The target is the peptidase subunit of the ATP-dependent protease HslVU (ClpYQ) from Pseudomonadota.

Target sequence: MTVIAWDGRTLAADKRSINSGLARTVTKIYRVGDSVVAIAGNLDQGLLMVEWVRNGCNPETFPGSQRDKDDWATVVVADANGVRSYERTPYPIAVEDKFWAAGSGRDFALAAMHLGKSAIEAVQVACVFQSDCGNGCDSYEI

Starting minibinder: HRYRGRKLNREEYLEAFALAIDYMKENPDATDDDVDRILDDYGFDDPRLRRRARRNARMFLAYFRAQAQ

In silico complex, binder last:
Amino acid sequence: MTVIAWDGRTLAADKRSINSGLARTVTKIYRVGDSVVAIAGNLDQGLLMVEWVRNGCNPETFPGSQRDKDDWATVVVADANGVRSYERTPYPIAVEDKFWAAGSGRDFALAAMHLGKSAIEAVQVACVFQSDCGNGCDSYEI
Amino acid sequence: HRYRGRKLNREEYLEAFALAIDYMKENPDATDDDVDRILDDYGFDDPRLRRRARRNARMFLAYFRAQAQ
């Protein structure tokens, strides 16, 4: 699973992917043009959505889940125009909060930022408490 | 990966979690019953939600106390 954290300046994500009990280090956050895009949930679906974002977020080409309802992803897009998430539809949900988090580690990341920690620190804390989060942290400032 | 038929309300849980953290910081000797009463008084009616918020807040704060040593 995943933790994504946003602290108003930095978007950060962990680097753990678990398949059939095997943990691997992966990249979950990408530079896409002028935007930074992070993936929580199903990484295969998330990568399709990252390419969809690269191609301009056209609602008519939104990559729906191909296998079942549980292989969807949350994709978070941050740029000079703000922060928003895409989930099961091509229509974004704006992130207006001063700090925010997504993924299985989000509760602990939110608690860390509630105490004044940065997005990077929030991801690191979530990796301590969520066994399916870990393997490092990537981040980008906006 | 959540059990679909028994999902907690995430926004309500997060509010209870934050309150439990804040209360335990201000009241380091608070018992589990003290924290449960505060959460109930603030309108968190589900005892399962209160217990989860309380347990996670204690574990979370213990982590930071260990770091300060």
């Amino acid at each position: 699973m995943t933790v994504i954290a946003w602290d108003g300046r930095t978007l950060a994500a962990d680097k753990r992917s678990i398949n059939s009990g095997l943990a691997r280090t992966v990249t979950k956050i990408y530079r896409v043009g002028d935007s930074v895009v992070a993936i929580a949930g199903n990484l295969d679906q998330g990568l399709l959505m990252v390419e969809w974002v690269r191609n301009g977020c056209n609602p008519e080409t939104f990559p729906g889940s191909q296998r079942d309802k549980d292989d969807w992803a949350t994709v978070v897009v941050a740029d000079a125009n703000g922060v928003r998430s895409y989930e099961r539809t091509p229509y974004p949900i704006a992130v207006e909060d001063k700090f925010w988090a997504a993924g299985s580690g989000r509760d602990f990341a939110l608690a860390a930022m509630h105490l004044g920690k940065s997005a990077i620190e929030a991801v690191q804390v979530a990796c301590v408490f969520q066994s399916d989060c870990g393997n490092g942290c990537d981040s980008y400032e906006i | 990966h959540r059990y679909r038929g028994r999902k907690l309300n995430r926004e309500e849980y997060l509010e209870a979690f934050a309150l439990a953290i804040d209360y335990m910081k201000e009241n380091p000797d608070a018992t589990d019953d003290d924290v449960d009463r505060i959460l109930d008084d603030y309108g968190f009616d589900d005892p399962r939600l209160r217990r989860r918020a309380r347990r996670n807040a204690r574990m979370f704060l213990a982590y930071f106390r260990a770091q300060a040593q």

Every structure and binding change here comes from computation rather than measurement.

The binder's L14 rests against the target's D107, while its A18 just grazes the target's H114. After the swaps L14H+A18S, does the binder attach better than before?

Prediction: No, it attaches about as before. H14 hydrogen-bonds to D107 and reaches target L110, but S18 finds no steady partner, and binder D22 loses its hydrogen bond to H114. Gains and losses may cancel. The starting design remains the baseline, the best so far, from which each variant is made and against which it is judged.

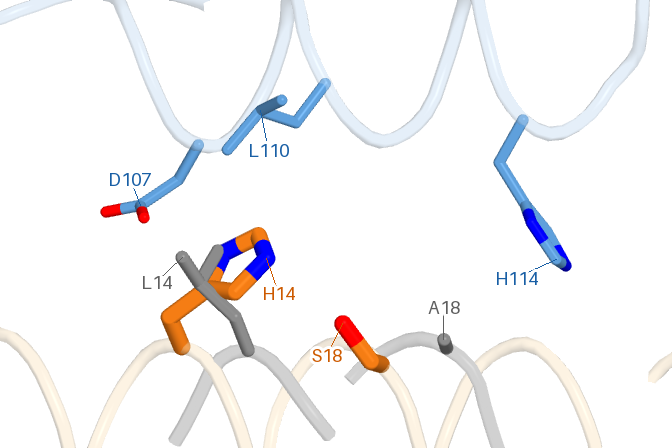
L14H+A18S beside target D107, L110 and H114, with old side chains in gray, new ones in orange and target residues in blue. These views use one predicted model apiece and draw its polar contacts as dashes; the text follows the consensus of the predictions, so the two can differ.

Binder R10 forms a salt bridge with target D107 while pressing against the similarly charged R106. Binder F60 nestles among target A111, A112, L115 and V125. What happens to binding with R10K+F60W?

Prediction: Binding probably deteriorates, and the variant cannot be placed reliably on the target. Tryptophan may be too bulky for that nonpolar patch, or lysine may pair less well with D107; this variant cannot separate the two.

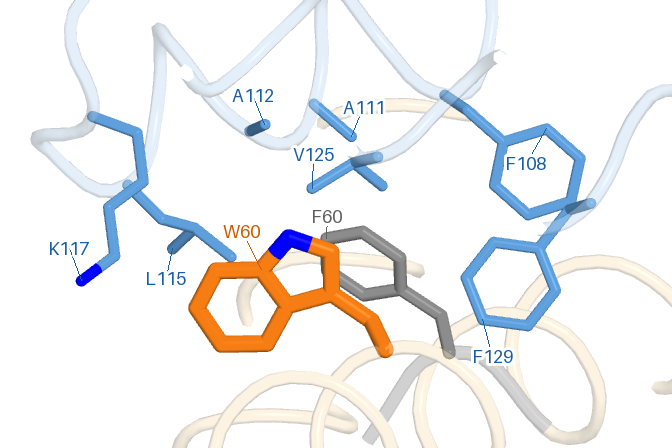
The F60W swap among target F108, A111, A112, L115 and V125.

The ring of binder Y63, on helix 3, lies against target V128 and F129. Would Y63Q make the binder hold on more firmly?

Prediction: No, less firmly. No convincing bound arrangement emerges. A flexible, polar glutamine is probably a poor substitute for a broad ring against two greasy side chains.

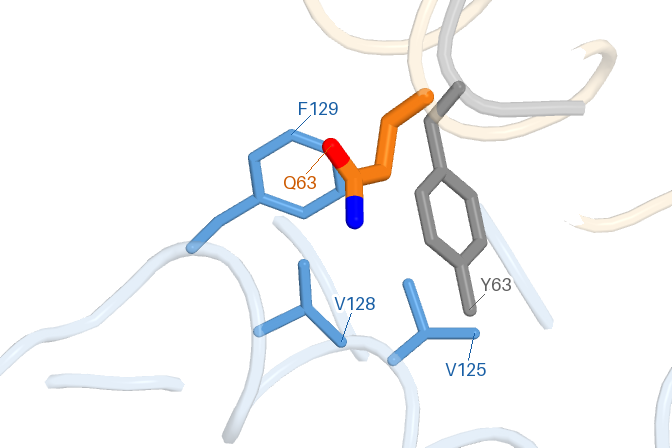
Y63Q laid onto the baseline's pose, near target V125, V128 and F129.

On helix 1, binder Y13 leans on target D107. Does the binder attach better after Y13K?

Prediction: No, it attaches less well, and its position on the target becomes uncertain. Lysine beside aspartate looks attractive on paper, but any charge pairing apparently fails to make up for the lost ring.

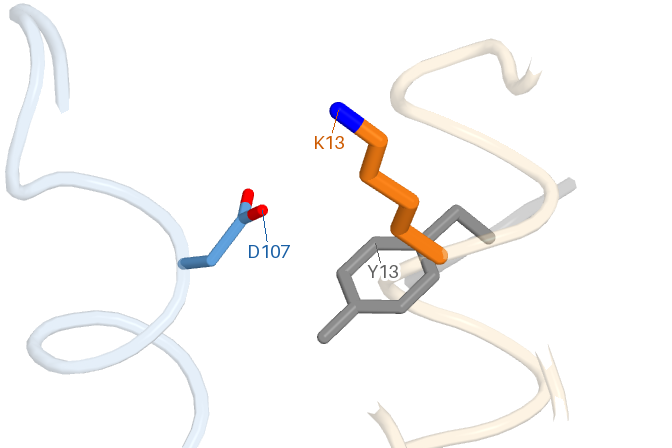
Y13K next to target D107.

What happens to binding when Y63I puts an isoleucine where the binder's tyrosine covers target V128 and F129?

Prediction: Binding probably weakens, leaving no dependable picture of the complex. Isoleucine is hydrophobic, so greasiness alone seems insufficient here. The tyrosine's reach and flat face may be what count.

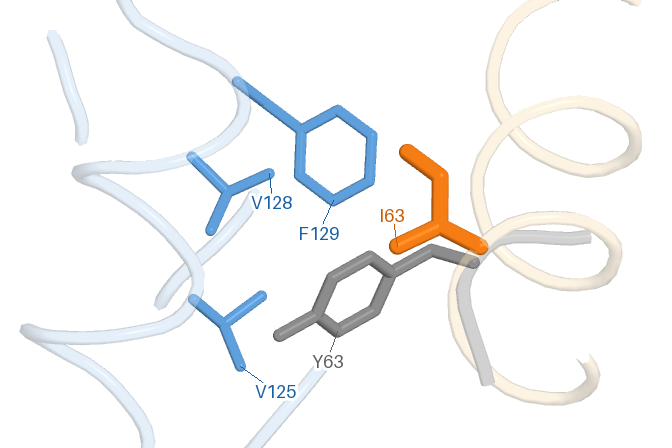
Y63I superimposed on the baseline's pose, with target V125, V128 and F129.

Binder K25 lies alongside target L115. With K25W, would the binder grip more firmly?

Prediction: No, its grip loosens. There is no trustworthy placement from which to read new contacts. Lysine's slender hydrocarbon stem can touch a leucine while its charged tip stays in water, an arrangement that a bulky indole may be unable to copy.

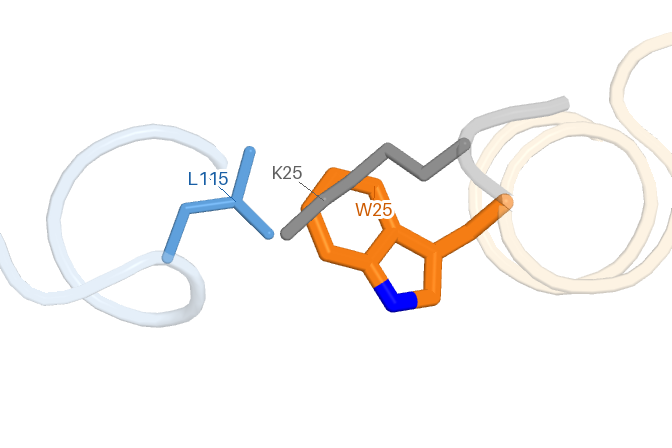
K25W beside target L115.

Binder F60 fills the space between target A111, A112, L115 and V125. Is attachment any better after F60A?

Prediction: No, it is worse, and the binder finds no clear seat. Trimming the ring to a methyl group probably leaves the middle of this hydrophobic patch uncovered.

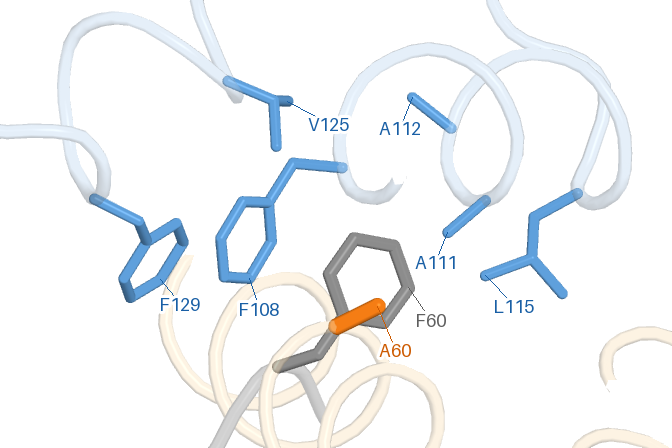
F60A facing target F108, A111, A112, L115, V125 and F129.

Binder A18, on helix 1, only brushes target H114. How does binding respond to A18L?

Prediction: Binding probably improves a great deal. L18 settles against target A111 and H114. Nearby, binder R10 gains a hydrogen bond to the backbone of target S104, and binder E11 forms a salt bridge with target R106. Leucine likely fills a gap that alanine leaves open, seating the whole helix better. A18L is carried forward into the new baseline.

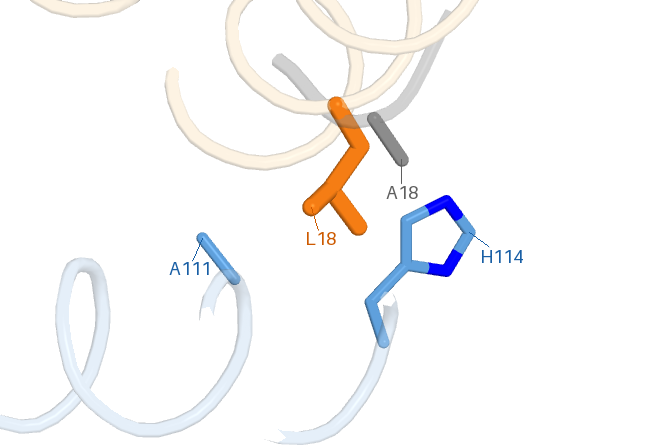
A18L with target A111 and H114.

In this baseline, binder Y63 touches target V125 as well as V128 and F129. Would the binder hold more firmly with Y63A?

Prediction: No, far less firmly, with no well-defined way of docking. Alanine presumably cannot span the surface that the ring covers, and having L18 does not compensate.

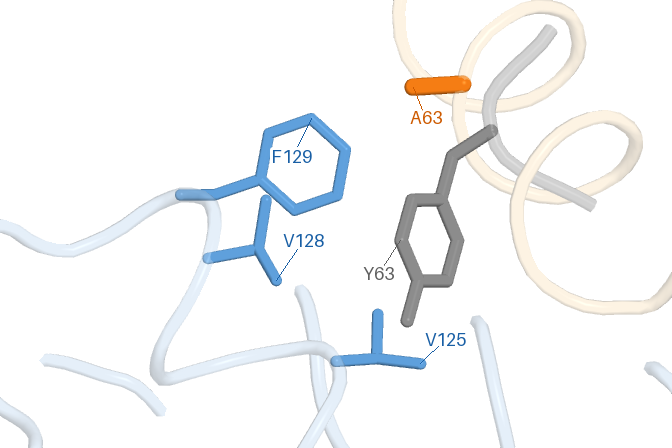
Y63A opposite target V125, V128 and F129.

Binder R10 now hydrogen-bonds to the target's S104 backbone, pairs with its D107 and crowds its positive R106. Does the charge reversal R10D help the binder attach?

Prediction: No, attachment is about the same. D10 only skims R106, and the salt bridge from binder E11 to R106 disappears too. Relief from charge repulsion may offset the lost bonds, or these polar contacts may simply contribute little. The baseline keeps R10.

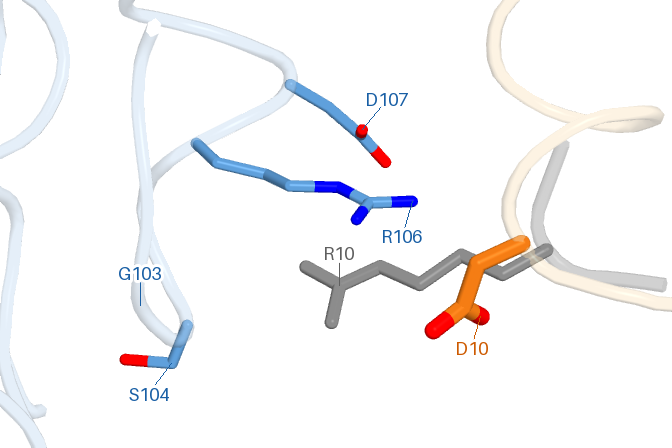
R10D near target G103, S104, R106 and D107.

Binder F64 sits against L115 and V125 in the target's helices and K117 in a target loop. What happens to binding when the binder carries F64H?

Prediction: Binding probably improves. Of those partners, H64 keeps only L115, so the contacts do not explain the gain. Perhaps a somewhat smaller side chain is easier to accommodate here. F64H joins A18L in the baseline.

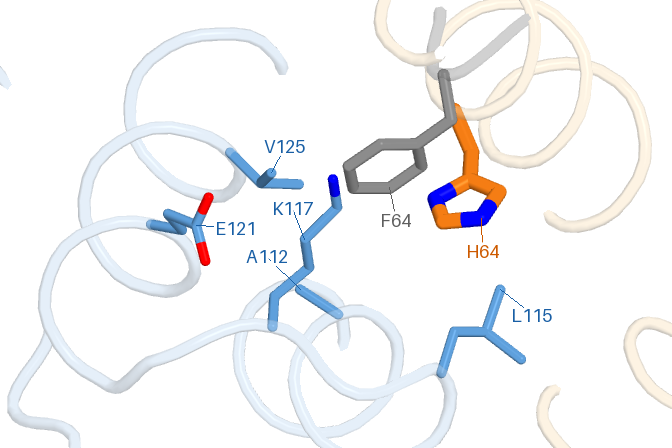
F64H with target A112, L115, K117, E121 and V125.

Binder L14 now contacts target D107 and L110, while binder F60 is surrounded by target F108, A111, A112, L115 and V125. Would L14A+F60Y give a firmer hold?

Prediction: No, a far weaker one, and the bound arrangement is no longer clear. Alanine may give up useful packing, and tyrosine may push a hydroxyl into a nonpolar site with no partner for it. Either swap, or both, could be responsible.

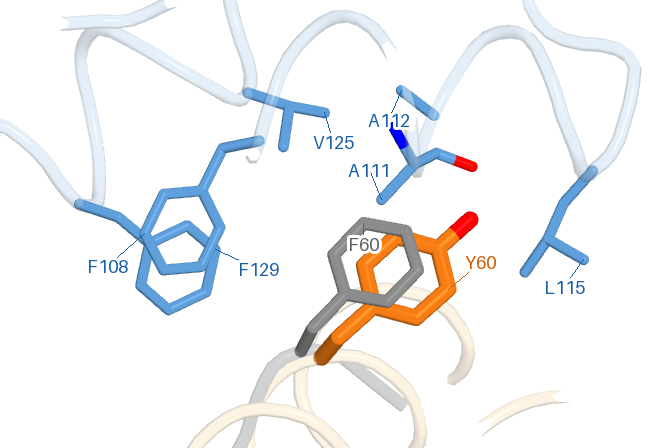
F60Y overlaid on the baseline's pose, amid target F108, A111, A112, L115 and V125.

Binder F17 lies across target D107, F108 and A111, one helical turn from where binder L14 meets target D107 and L110. Does the binder attach better with L14Y+F17R?

Prediction: No, it attaches much less well, and no reliable complex is modelled. Arginine would bring a charge onto a largely nonpolar surface, while tyrosine could crowd its neighbours. With both changed together, neither can take the blame alone.

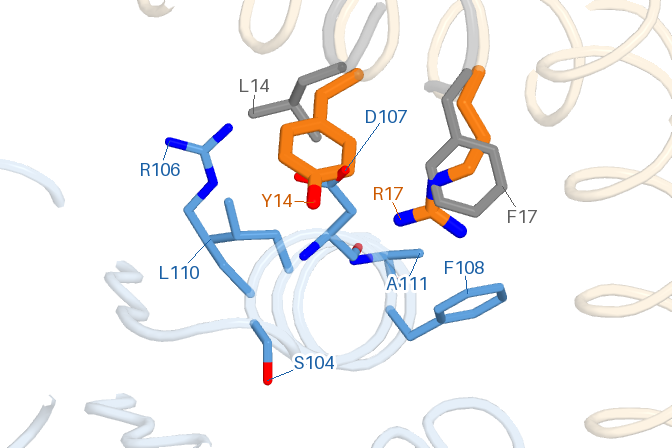
L14Y+F17R laid onto the baseline's pose, by target D107, F108, L110 and A111.

The binder's M59 touches target F129, and its Y63 covers both F129 and the adjacent V128. What does M59L+Y63V do to binding?

Prediction: Binding probably deteriorates sharply. L59 scarcely reaches F129, and V63 keeps F129 but loses V128. Shorter side chains seem to thin out the packing. That fits the other swaps at position 63, although the share due to M59L is unknown.

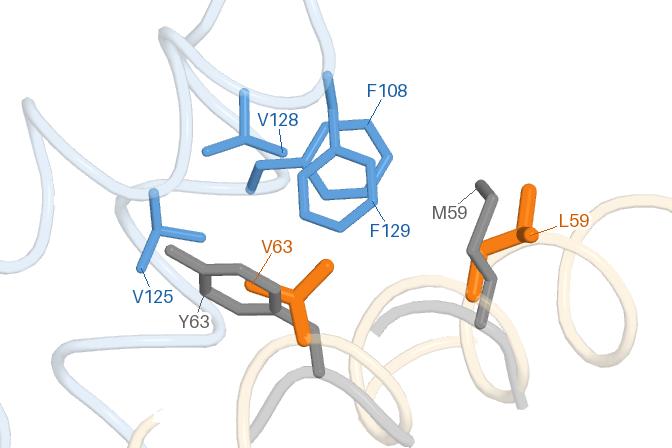
M59L+Y63V near target F108, V125, V128 and F129.

Binder L14 rests on the target's acidic D107 and nonpolar L110. Would L14R make the binder hold on more tightly?

Prediction: No, much less tightly. R14 stays against L110 but loses contact with D107 instead of pairing with it, and binder E11 loses its salt bridge to target R106. That bridge also vanishes with R10D at no clear cost, so poorer packing or an awkwardly placed positive charge is the likelier cause.

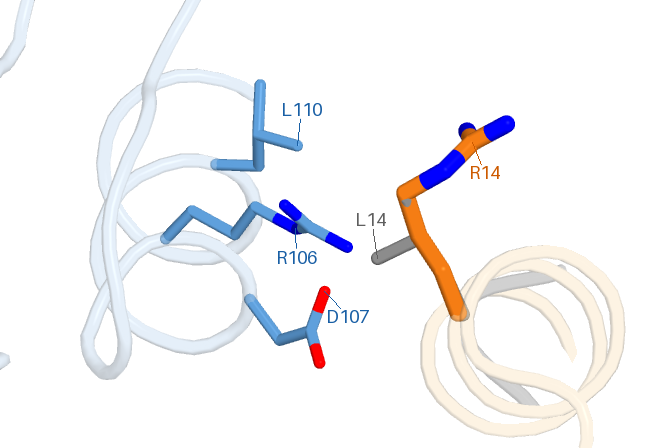
L14R beside target R106, D107 and L110.

Binder N56, on helix 3, touches the ring of target F108. Does the binder attach better after N56V?

Prediction: No, it attaches far less well. V56 still meets F108, and binder F60 gains contact with target F129, while binder Y13 comes away from target D107. This hints at a shift in how the binder sits, but the contacts do not account for so large a drop.

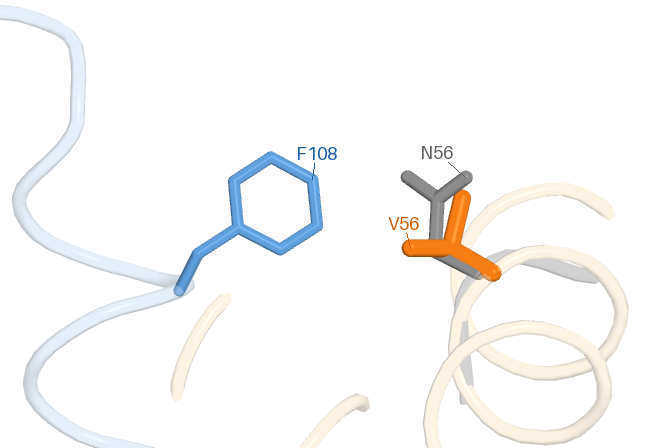
N56V next to target F108.

What happens to binding when L14M replaces the binder leucine that lies against target D107 and L110?

Prediction: Binding probably stays level. M14 keeps both partners, though binder M59 slips off target F129. Methionine is similar to leucine in size and greasiness and appears to do the same job. The baseline keeps L14.

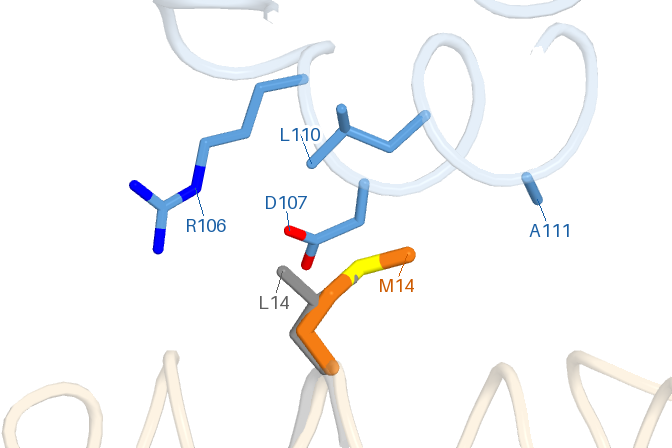
L14M with target R106, D107, L110 and A111.

Binder H64 touches only target L115, and binder L14 still meets target D107 and L110. Would the binder hold on more firmly with L14M+H64L?

Prediction: Yes, more firmly. M14 keeps D107 and L110 and adds target A111, while L64 makes only glancing contact with target L115, K117 and V125. Since L14M alone changes little, the gain points to H64L, either by itself or in concert with methionine. Such light contacts offer little explanation, though leucine favors helices and may steady helix 3. Both swaps are carried forward.

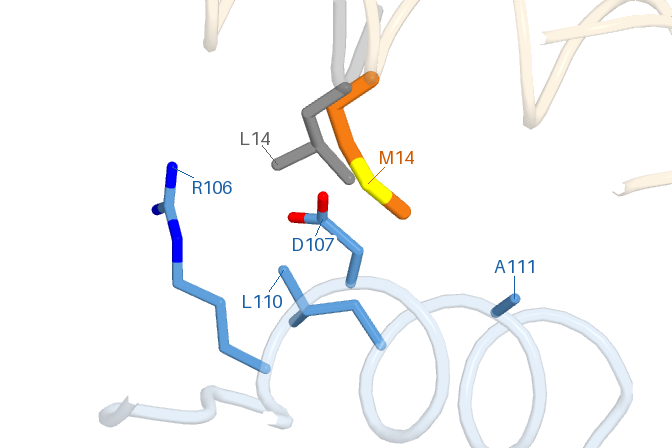
The L14M swap of this variant, alongside target R106, D107, L110 and A111.

That variant is the best of the series. It differs from the start by L14M+A18L+F64L and is predicted to bind far better, with a confidently modelled interface.

Final sequence: HRYRGRKLNREEYMEAFLLAIDYMKENPDATDDDVDRILDDYGFDDPRLRRRARRNARMFLAYLRAQAQ

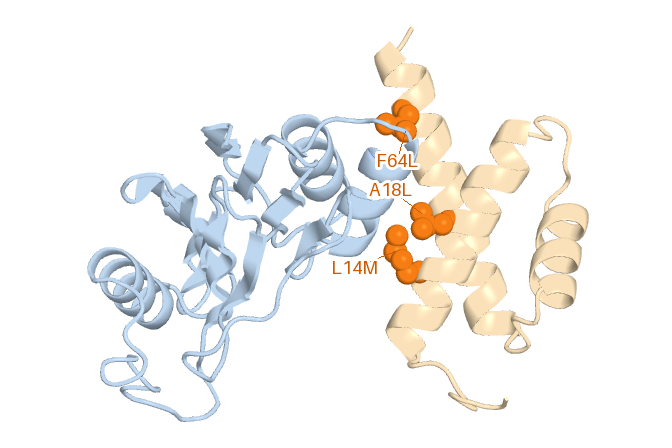
The whole final complex, with the target in pale blue, the binder in pale orange and side chains that differ from the start as orange spheres.

The predictions favor a binder that lays two helices over the target's mostly nonpolar surface, from F108 through L115 and from V125 to F129. On binder helix 1, the clearest preference is for leucine over alanine at position 18, reaching target A111 and H114. Position 14 suits a medium-sized hydrophobic residue, leucine or methionine. The binder's Y13 and K25 are worth keeping, and its F17 spans target D107, F108 and A111, though it is never changed alone.

On binder helix 3, the predictions favor phenylalanine at 60 in the central hydrophobic patch, tyrosine at 63 over target V128 and F129, and asparagine rather than valine at 56. Position 64 does better with histidine, or with leucine alongside M14, than with phenylalanine, despite touching the target less.

The swaps to avoid are those that strip the rings from binder positions 60 or 63, put tryptophan at 25, or place a positive charge at 13 or 14, however inviting target D107 looks. Even reversing the charge at binder position 10 leaves predicted binding about level, which suggests that well-fitted packing matters more on this surface than salt bridges.